Scientist: The target is the beta-hydroxyacyl-(acyl-carrier-protein) dehydratase FabA/FabZ from Arcobacteraceae.

Target sequence: MKLFKNLFEVLEKSENYYKVKLANKEHPVFKAHFPQNEILPGFMQIDIISDILNHKIITISKVKFISIIKPEDIIEYYITCVNVSKYKIIIKSENKKISEITYEI

Starting minibinder sequence: SYEAAKEFAQAAADFLSSYIVPLDPDGPDPDEEGDNAALDLLTDIAFTLRAMVPVDQALDLLIDVVRQAMPDEPDSDIEKISRRAIKKVQ

Folding the sequences together gives this model.
Amino acid sequence: MKLFKNLFEVLEKSENYYKVKLANKEHPVFKAHFPQNEILPGFMQIDIISDILNHKIITISKVKFISIIKPEDIIEYYITCVNVSKYKIIIKSENKKISEITYEI
Amino acid sequence: SYEAAKEFAQAAADFLSSYIVPLDPDGPDPDEEGDNAALDLLTDIAFTLRAMVPVDQALDLLIDVVRQAMPDEPDSDIEKISRRAIKKVQ
């Protein structure tokens, strides 16, 4: 998938945690969104979840986008398995919650 | 530009088509209380569209996004939630 090629780099991972660094502003995603005001479209945070956890997300039941994500940002995914098929993800940057997603596989 | 907005709208439609997101046009306002994943996602999409085009064009593109992703939903529900999302980013 061309848009996600090199979009992020996994810096650390453990059982219920991923730390990733977003690509710089020259990445096609950031060049498209937007010149001189580059941001990561909010729904791509969810596409990243699917990729790092290898989850086939079926239903998205809760989404909160609190803060904008910019090129080269380092963001942390904190993963909670609520039950056998339901996950809650808290995304943080600089120790502040920036997004929350709940989904089912 | 409008061309850039159309390309983004297609990416958003592709995303929304991949998942089940309960459409809740009369559901709660997530800024106050309760959960409305569809409204939150559409508000973020609307925010991005509004950075590229005027409000009327953003609304038309957003409606097309939802209609493409959720073709079985009534047009009135699609329009209602799309207008709610646009209003939050005006």

Colleague: Every structure we discuss, and every gain, loss or tie, is computed rather than measured.

Scientist: The first candidate combines Y19->L in a binder loop with A51->Y in helix 2. What happens?

Colleague: Predicted binding is about the same, so the parent sequence, our best design so far, stays. Leucine keeps tyrosine's packing against target I57 and I60 but loses its hydrogen bond to target D47. Binder I20 also loses a backbone bond to target I60. Position 51 touches target F34 with either side chain.

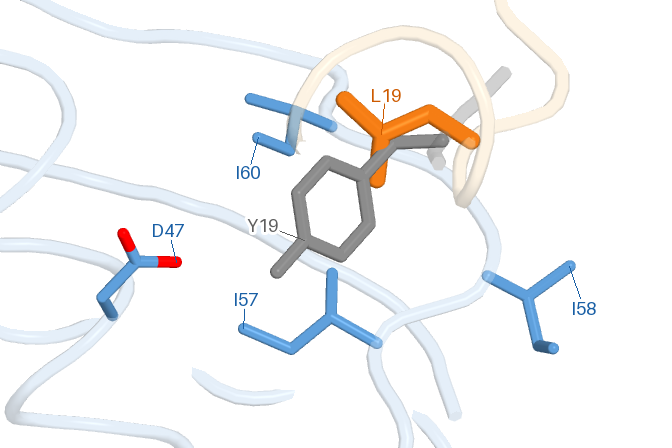
Y19->L near target D47, I57, I58 and I60, with the old side chain gray, the new one orange and target residues blue. The close-ups each come from a single predicted structure, whose polar contacts are dashed; the description keeps to bonds found in a majority of the models.

Scientist: What about L41->H in helix 2?

Colleague: Predicted binding is far weaker. Leucine rests against target V63 and F65, whereas with histidine the binder cannot be placed reliably. A polar ring probably suits this hydrophobic patch poorly.

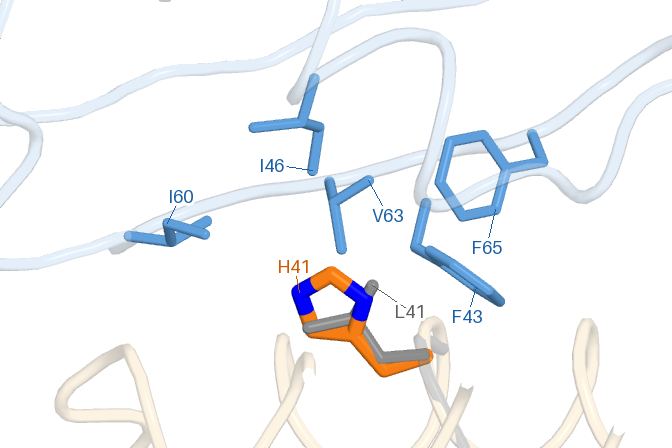
L41->H among target F43, I46, I60, V63 and F65.

Scientist: And D40->E, next door?

Colleague: The calculation favors it, and E40 enters the parent sequence. Aspartate touches target V63; glutamate also reaches K64 and hydrogen-bonds to the backbone of F65. The charge is unchanged, so the extra methylene seems to supply useful reach.

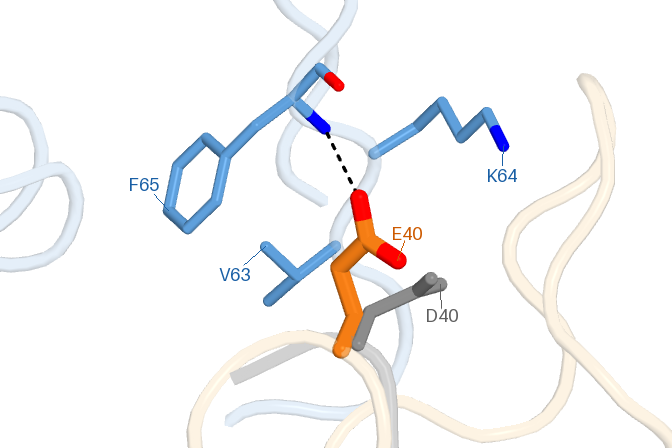
D40->E beside target V63, K64 and F65.

Scientist: How does I20->M in the loop fare?

Colleague: It is predicted to be harmless, with no gain to carry forward. Methionine loses packing on target I58 but still touches T59 and keeps the backbone hydrogen bonds to I58 and I60. Those bonds join main chain to main chain, which may explain the tolerance.

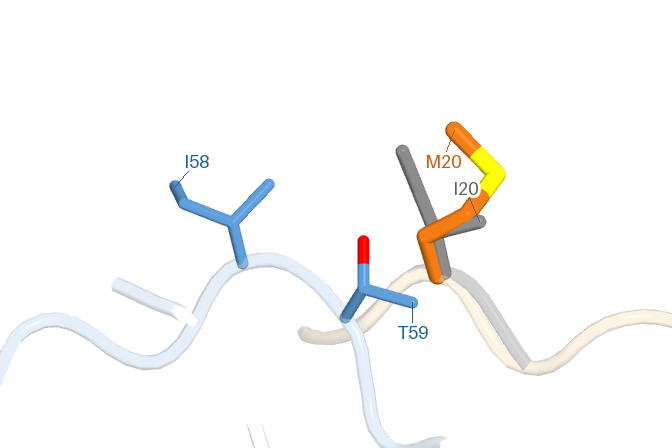
I20->M beside target I58 and T59.

Scientist: Further along the loop, what does G34->D do?

Colleague: Predicted binding hardly changes, so glycine stays. It only grazes target S61, K62 and V63, while aspartate makes a backbone hydrogen bond to target K64, and binder D35 gains a salt bridge to that lysine. The added contacts bring no evident benefit.

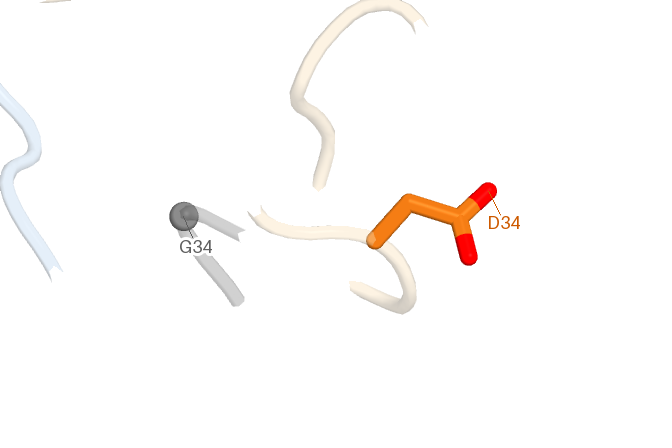
G34->D, with the old binder laid onto the new pose.

Scientist: What about F15->Y in helix 1?

Colleague: It is strongly disfavored by the calculation. Phenylalanine lies against target F43, I46 and D47. Tyrosine adds a hydrogen bond to D47 but loses I46. Accommodating the hydroxyl may cost more in hydrophobic packing than the bond repays.

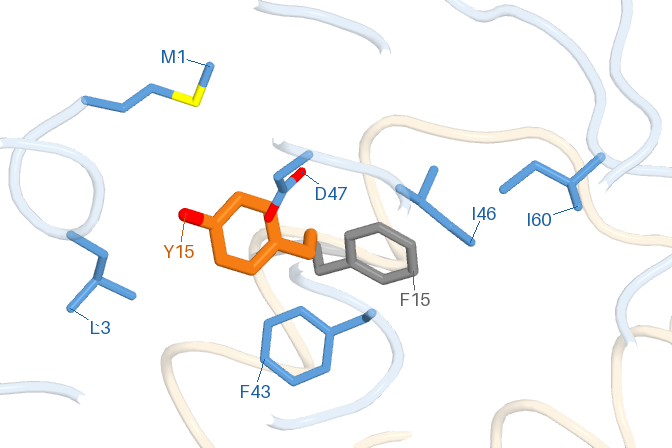
F15->Y among target residues including F43, I46 and D47.

Scientist: Suppose E33->Y in the loop comes with E40->W in helix 2?

Colleague: Predicted binding is weaker. Position 33 goes from brushing target K62 to having no stable contact. Tryptophan lies against target V63, K64 and F65 but lacks glutamate's hydrogen bond to the F65 backbone. That loss is a plausible cause, though this pair alone cannot separate the edits.

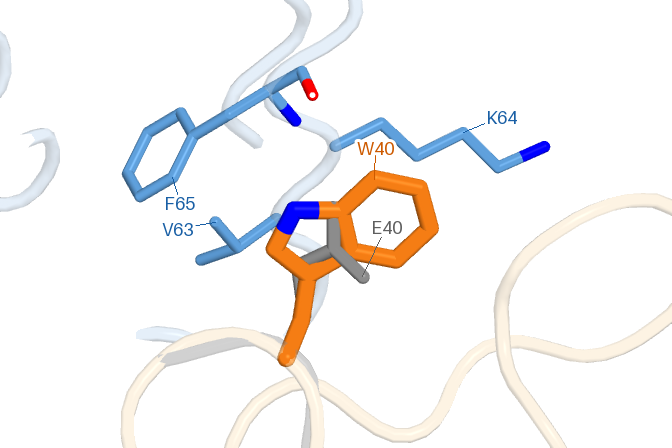
E40->W beside target V63, K64 and F65.

Scientist: And E33->Y by itself?

Colleague: Alone it is predicted to be harmless, and it is not kept. Losing the faint contact with target K62 seems unimportant, which points to E40->W as the costly half of the pair.

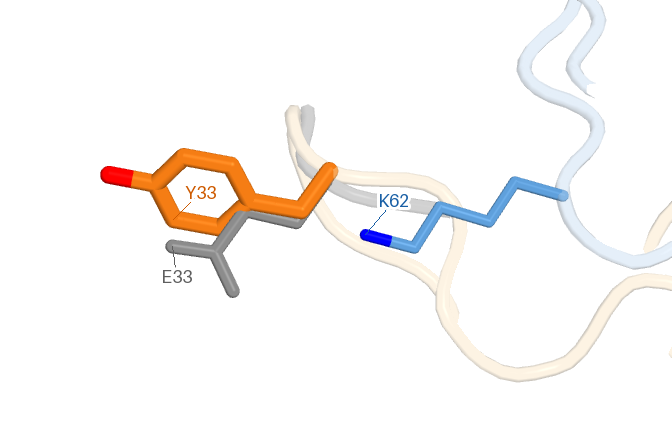
E33->Y near target K62.

Scientist: What comes of D14->V in helix 1?

Colleague: It is predicted to be very harmful. Neither residue holds a contact with the target, yet the binder shifts: its D31 loses a backbone hydrogen bond to target K64, and its A37 leaves target V63. The effect looks indirect, and the contacts do not explain the shift.

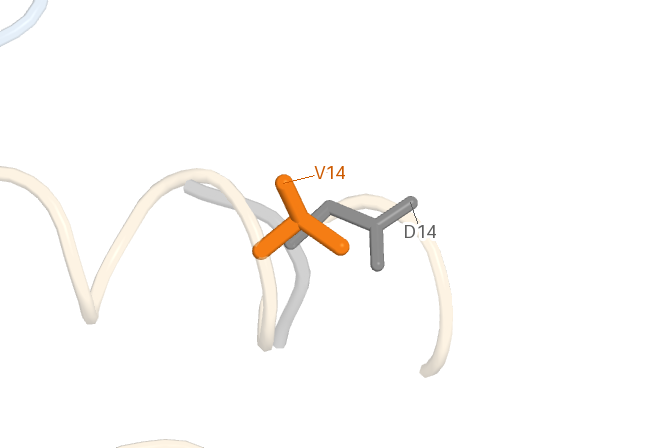
D14->V, with the old binder superimposed on the new pose.

Scientist: Back in the loop, how about E33->R?

Colleague: The calculation is indifferent, so E33 remains. Both side chains only skim target K62, perhaps too loosely for a charge reversal to matter. Binder P30 gains a backbone hydrogen bond to target K64 without apparent benefit.

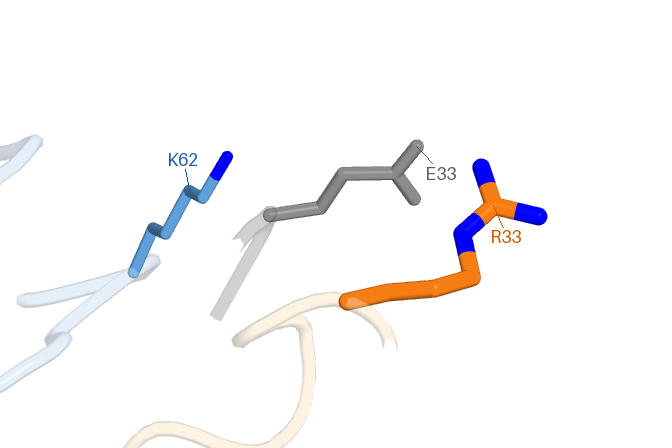
E33->R near target K62.

Scientist: What if A12->E in helix 1 is paired with E40->R in helix 2?

Colleague: Predicted binding is much weaker, and no reliable bound arrangement emerges. In the parent sequence, A12 sits against target F43 and E40 against target K64. The edits could press a charge onto an aromatic ring and bring two positive groups together, but neither is isolated.

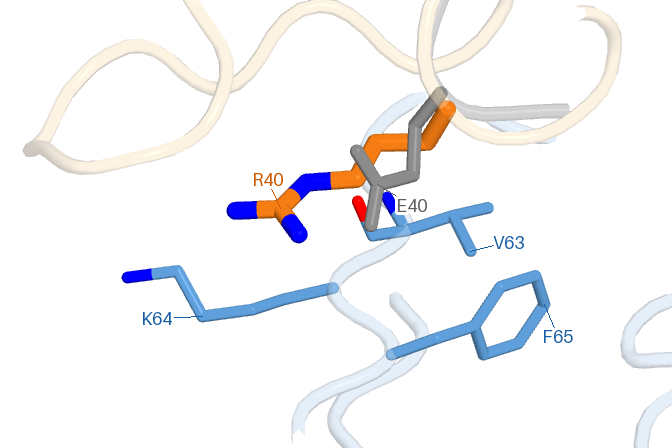
E40->R beside target V63, K64 and F65.

Scientist: How does the loop edit E32->W do?

Colleague: It is predicted to be neutral and is left behind. Glutamate lightly brushes target K64, K97 and E100, and tryptophan finds no lasting partner. Backbone bonding to target K64 passes from binder D31 to P30 and G34, suggesting that this loop has several comparable arrangements.

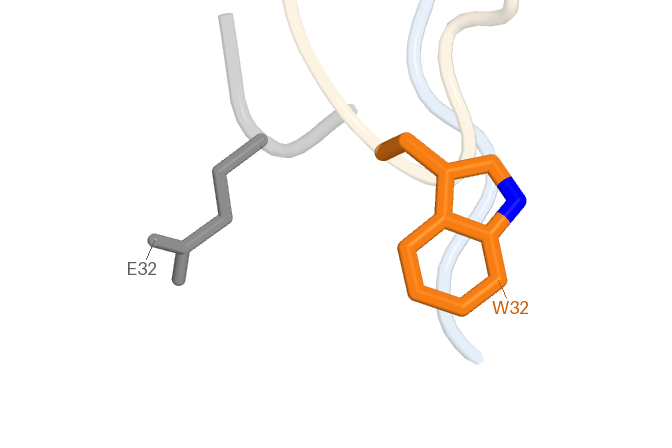
E32->W, with the old binder overlaid on the new pose.

Scientist: And T48->H in helix 2?

Colleague: Predicted binding is stronger, so H48 joins E40 in the parent sequence. Threonine touches only target F34. Histidine keeps that contact, adds target H33, I39 and P41, and hydrogen-bonds to H33. Its ring appears to fill space along this target loop while offering a well-placed polar nitrogen.

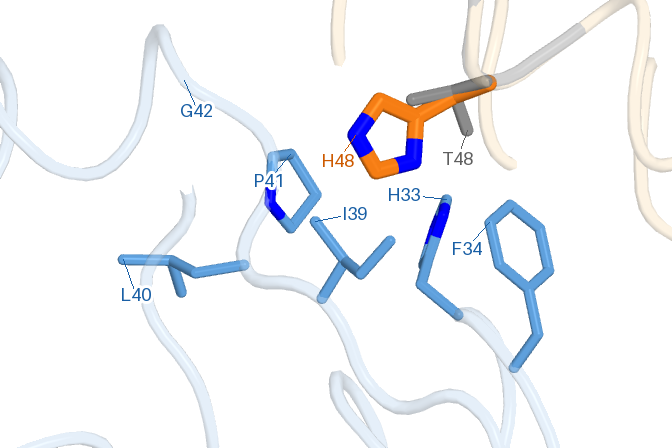
T48->H among target residues including H33, F34, I39 and P41.

Scientist: What happens with E40->D and H48->Y together in that helix?

Colleague: The calculation strongly disfavors the pair. Aspartate forms a salt bridge with target K64 but loses the bond to the F65 backbone. Tyrosine retains target F34, I39 and P41 and bonds to the backbone of L40, but gives up H33. Either exchange could contribute to the drop.

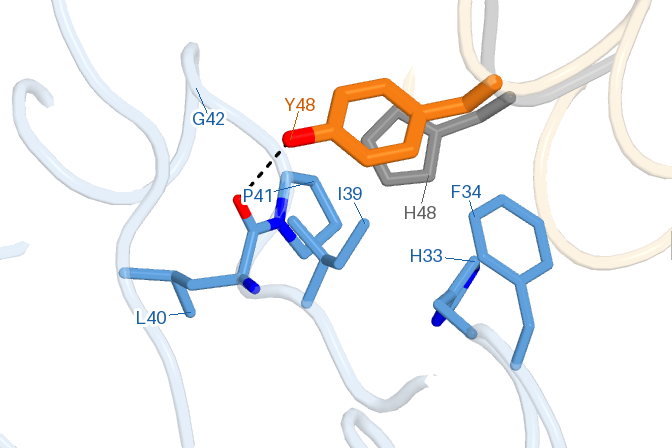
H48->Y among target residues including H33, F34, I39, L40 and P41.

Scientist: How about A11->E in helix 1 with I20->H in the loop?

Colleague: Together they are predicted to be helpful, and both enter the parent sequence. Alanine scarcely reaches target L3 and F43, while the longer glutamate settles against L3, perhaps through its methylene groups. Histidine loses packing on target I58 but preserves the T59 contact and the backbone bonds to I58 and I60. Neither edit can take the credit alone.

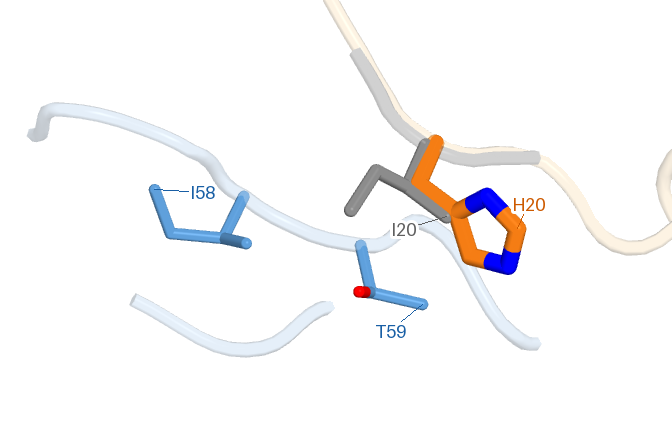
I20->H beside target I58 and T59.

Scientist: What do F15->L in helix 1 and E40->D in helix 2 give?

Colleague: Far weaker predicted binding. Leucine still touches target F43 and D47 but loses I46 and I60, so it may be too small to replace the ring. Aspartate again trades the bond to target F65 for a salt bridge with K64.

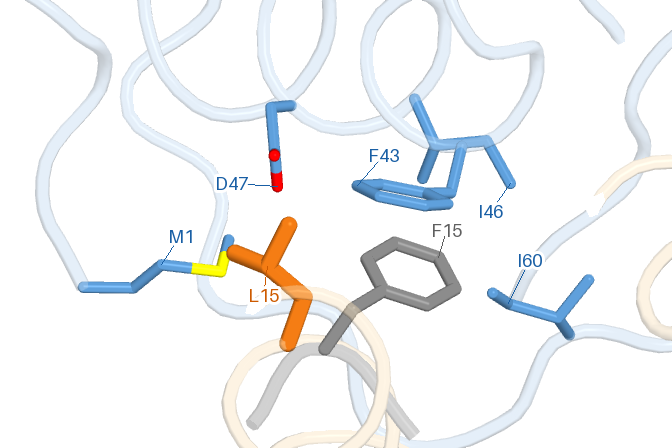
F15->L among target M1, F43, I46, D47 and I60.

Scientist: And E40->D alone?

Colleague: It is predicted to be harmful, though less so than that pair. The same trade occurs, and binder A37 loses target V63. The salt bridge apparently cannot replace glutamate's hydrogen bond and packing. The milder drop also suggests that F15->L adds a cost of its own.

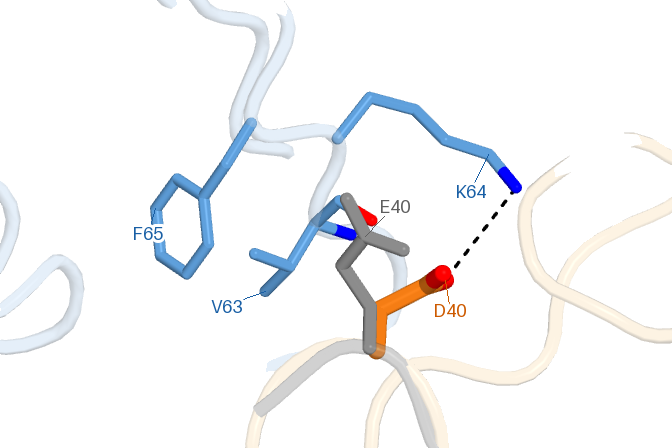
E40->D beside target V63, K64 and F65.

Scientist: What does Y19->F in the loop do?

Colleague: Predicted binding stays about level, and Y19 is retained. Phenylalanine keeps target I57 and I60 and adds I58, while a few neighboring contacts slip. In this parent sequence tyrosine has no hydrogen bond to target D47, so its hydroxyl seems dispensable.

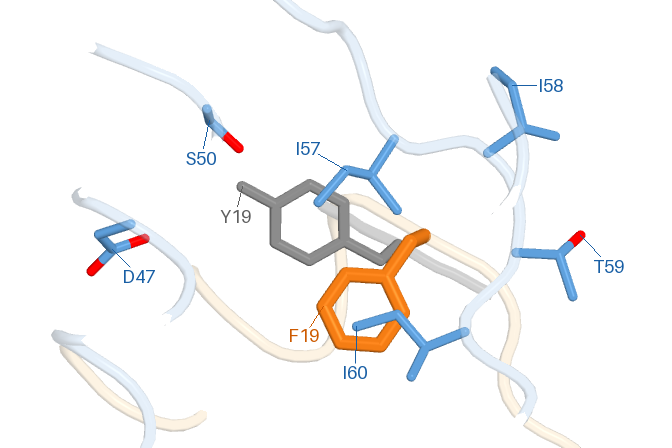
Y19->F near target residues including D47, I57, I58 and I60.

Scientist: And A12->Y in helix 1?

Colleague: That candidate is heavily disfavored by the calculation. Tyrosine keeps alanine's contact with target F43 and hydrogen-bonds to target H33. However, binder H48 loses its own bond to H33, and binder F8 and I45 lose F43. The large ring probably crowds out its neighbors.

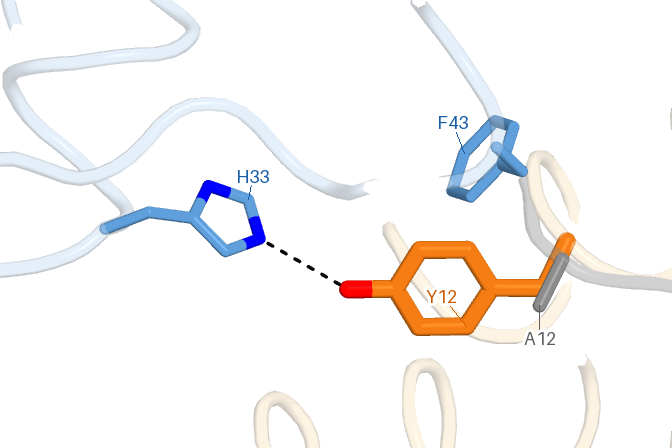
A12->Y beside target H33 and F43.

Scientist: Which design is best overall?

Colleague: The one carrying A11->E, I20->H, D40->E and T48->H. Its predicted binding is far stronger than the starting design's, and its interface is modelled with confidence.

Final sequence: SYEAAKEFAQEAADFLSSYHVPLDPDGPDPDEEGDNAALELLTDIAFHLRAMVPVDQALDLLIDVVRQAMPDEPDSDIEKISRRAIKKVQ

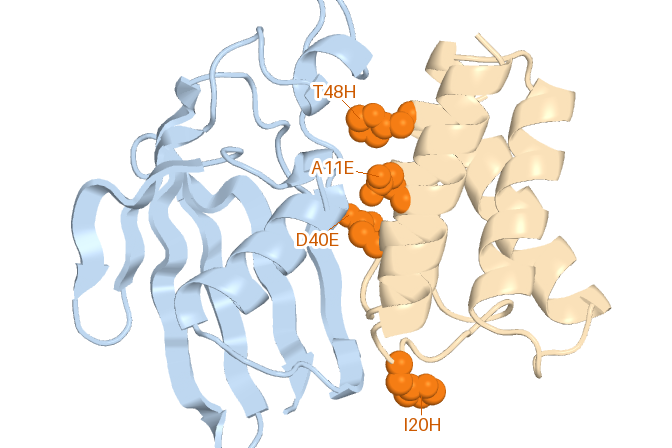
The final complex, with the target pale blue, the binder pale orange and side chains that differ from the start as orange spheres.

Scientist: So what does this target want from a binder?

Colleague: The predictions favor a close hydrophobic fit over target F43, I46, I60, V63 and F65. The binder supplies it with phenylalanine at 15, leucine at 41 and a small alanine at 12, alongside F8 and I45. They also favor two precisely placed polar residues: glutamate at 40, long enough to reach the backbone of target F65, and histidine at 48, which nestles against target F34, I39 and P41 while bonding to H33.

Binder position 20 pairs with target I58 and I60 through its backbone and accepts several side chains, with histidine favored in combination with E11. Position 19 appears to accept different hydrophobic groups, and the edits at binder positions 32 to 34 offer no predicted gain.

The calculations argue against histidine at 41, tyrosine at 12 or 15, and aspartate at 40, and probably against leucine at 15 and tryptophan at 40. They also disfavor valine at 14, although it has no stable target contact. Above all, they favor new hydrogen bonds that preserve the surrounding packing over those that displace it.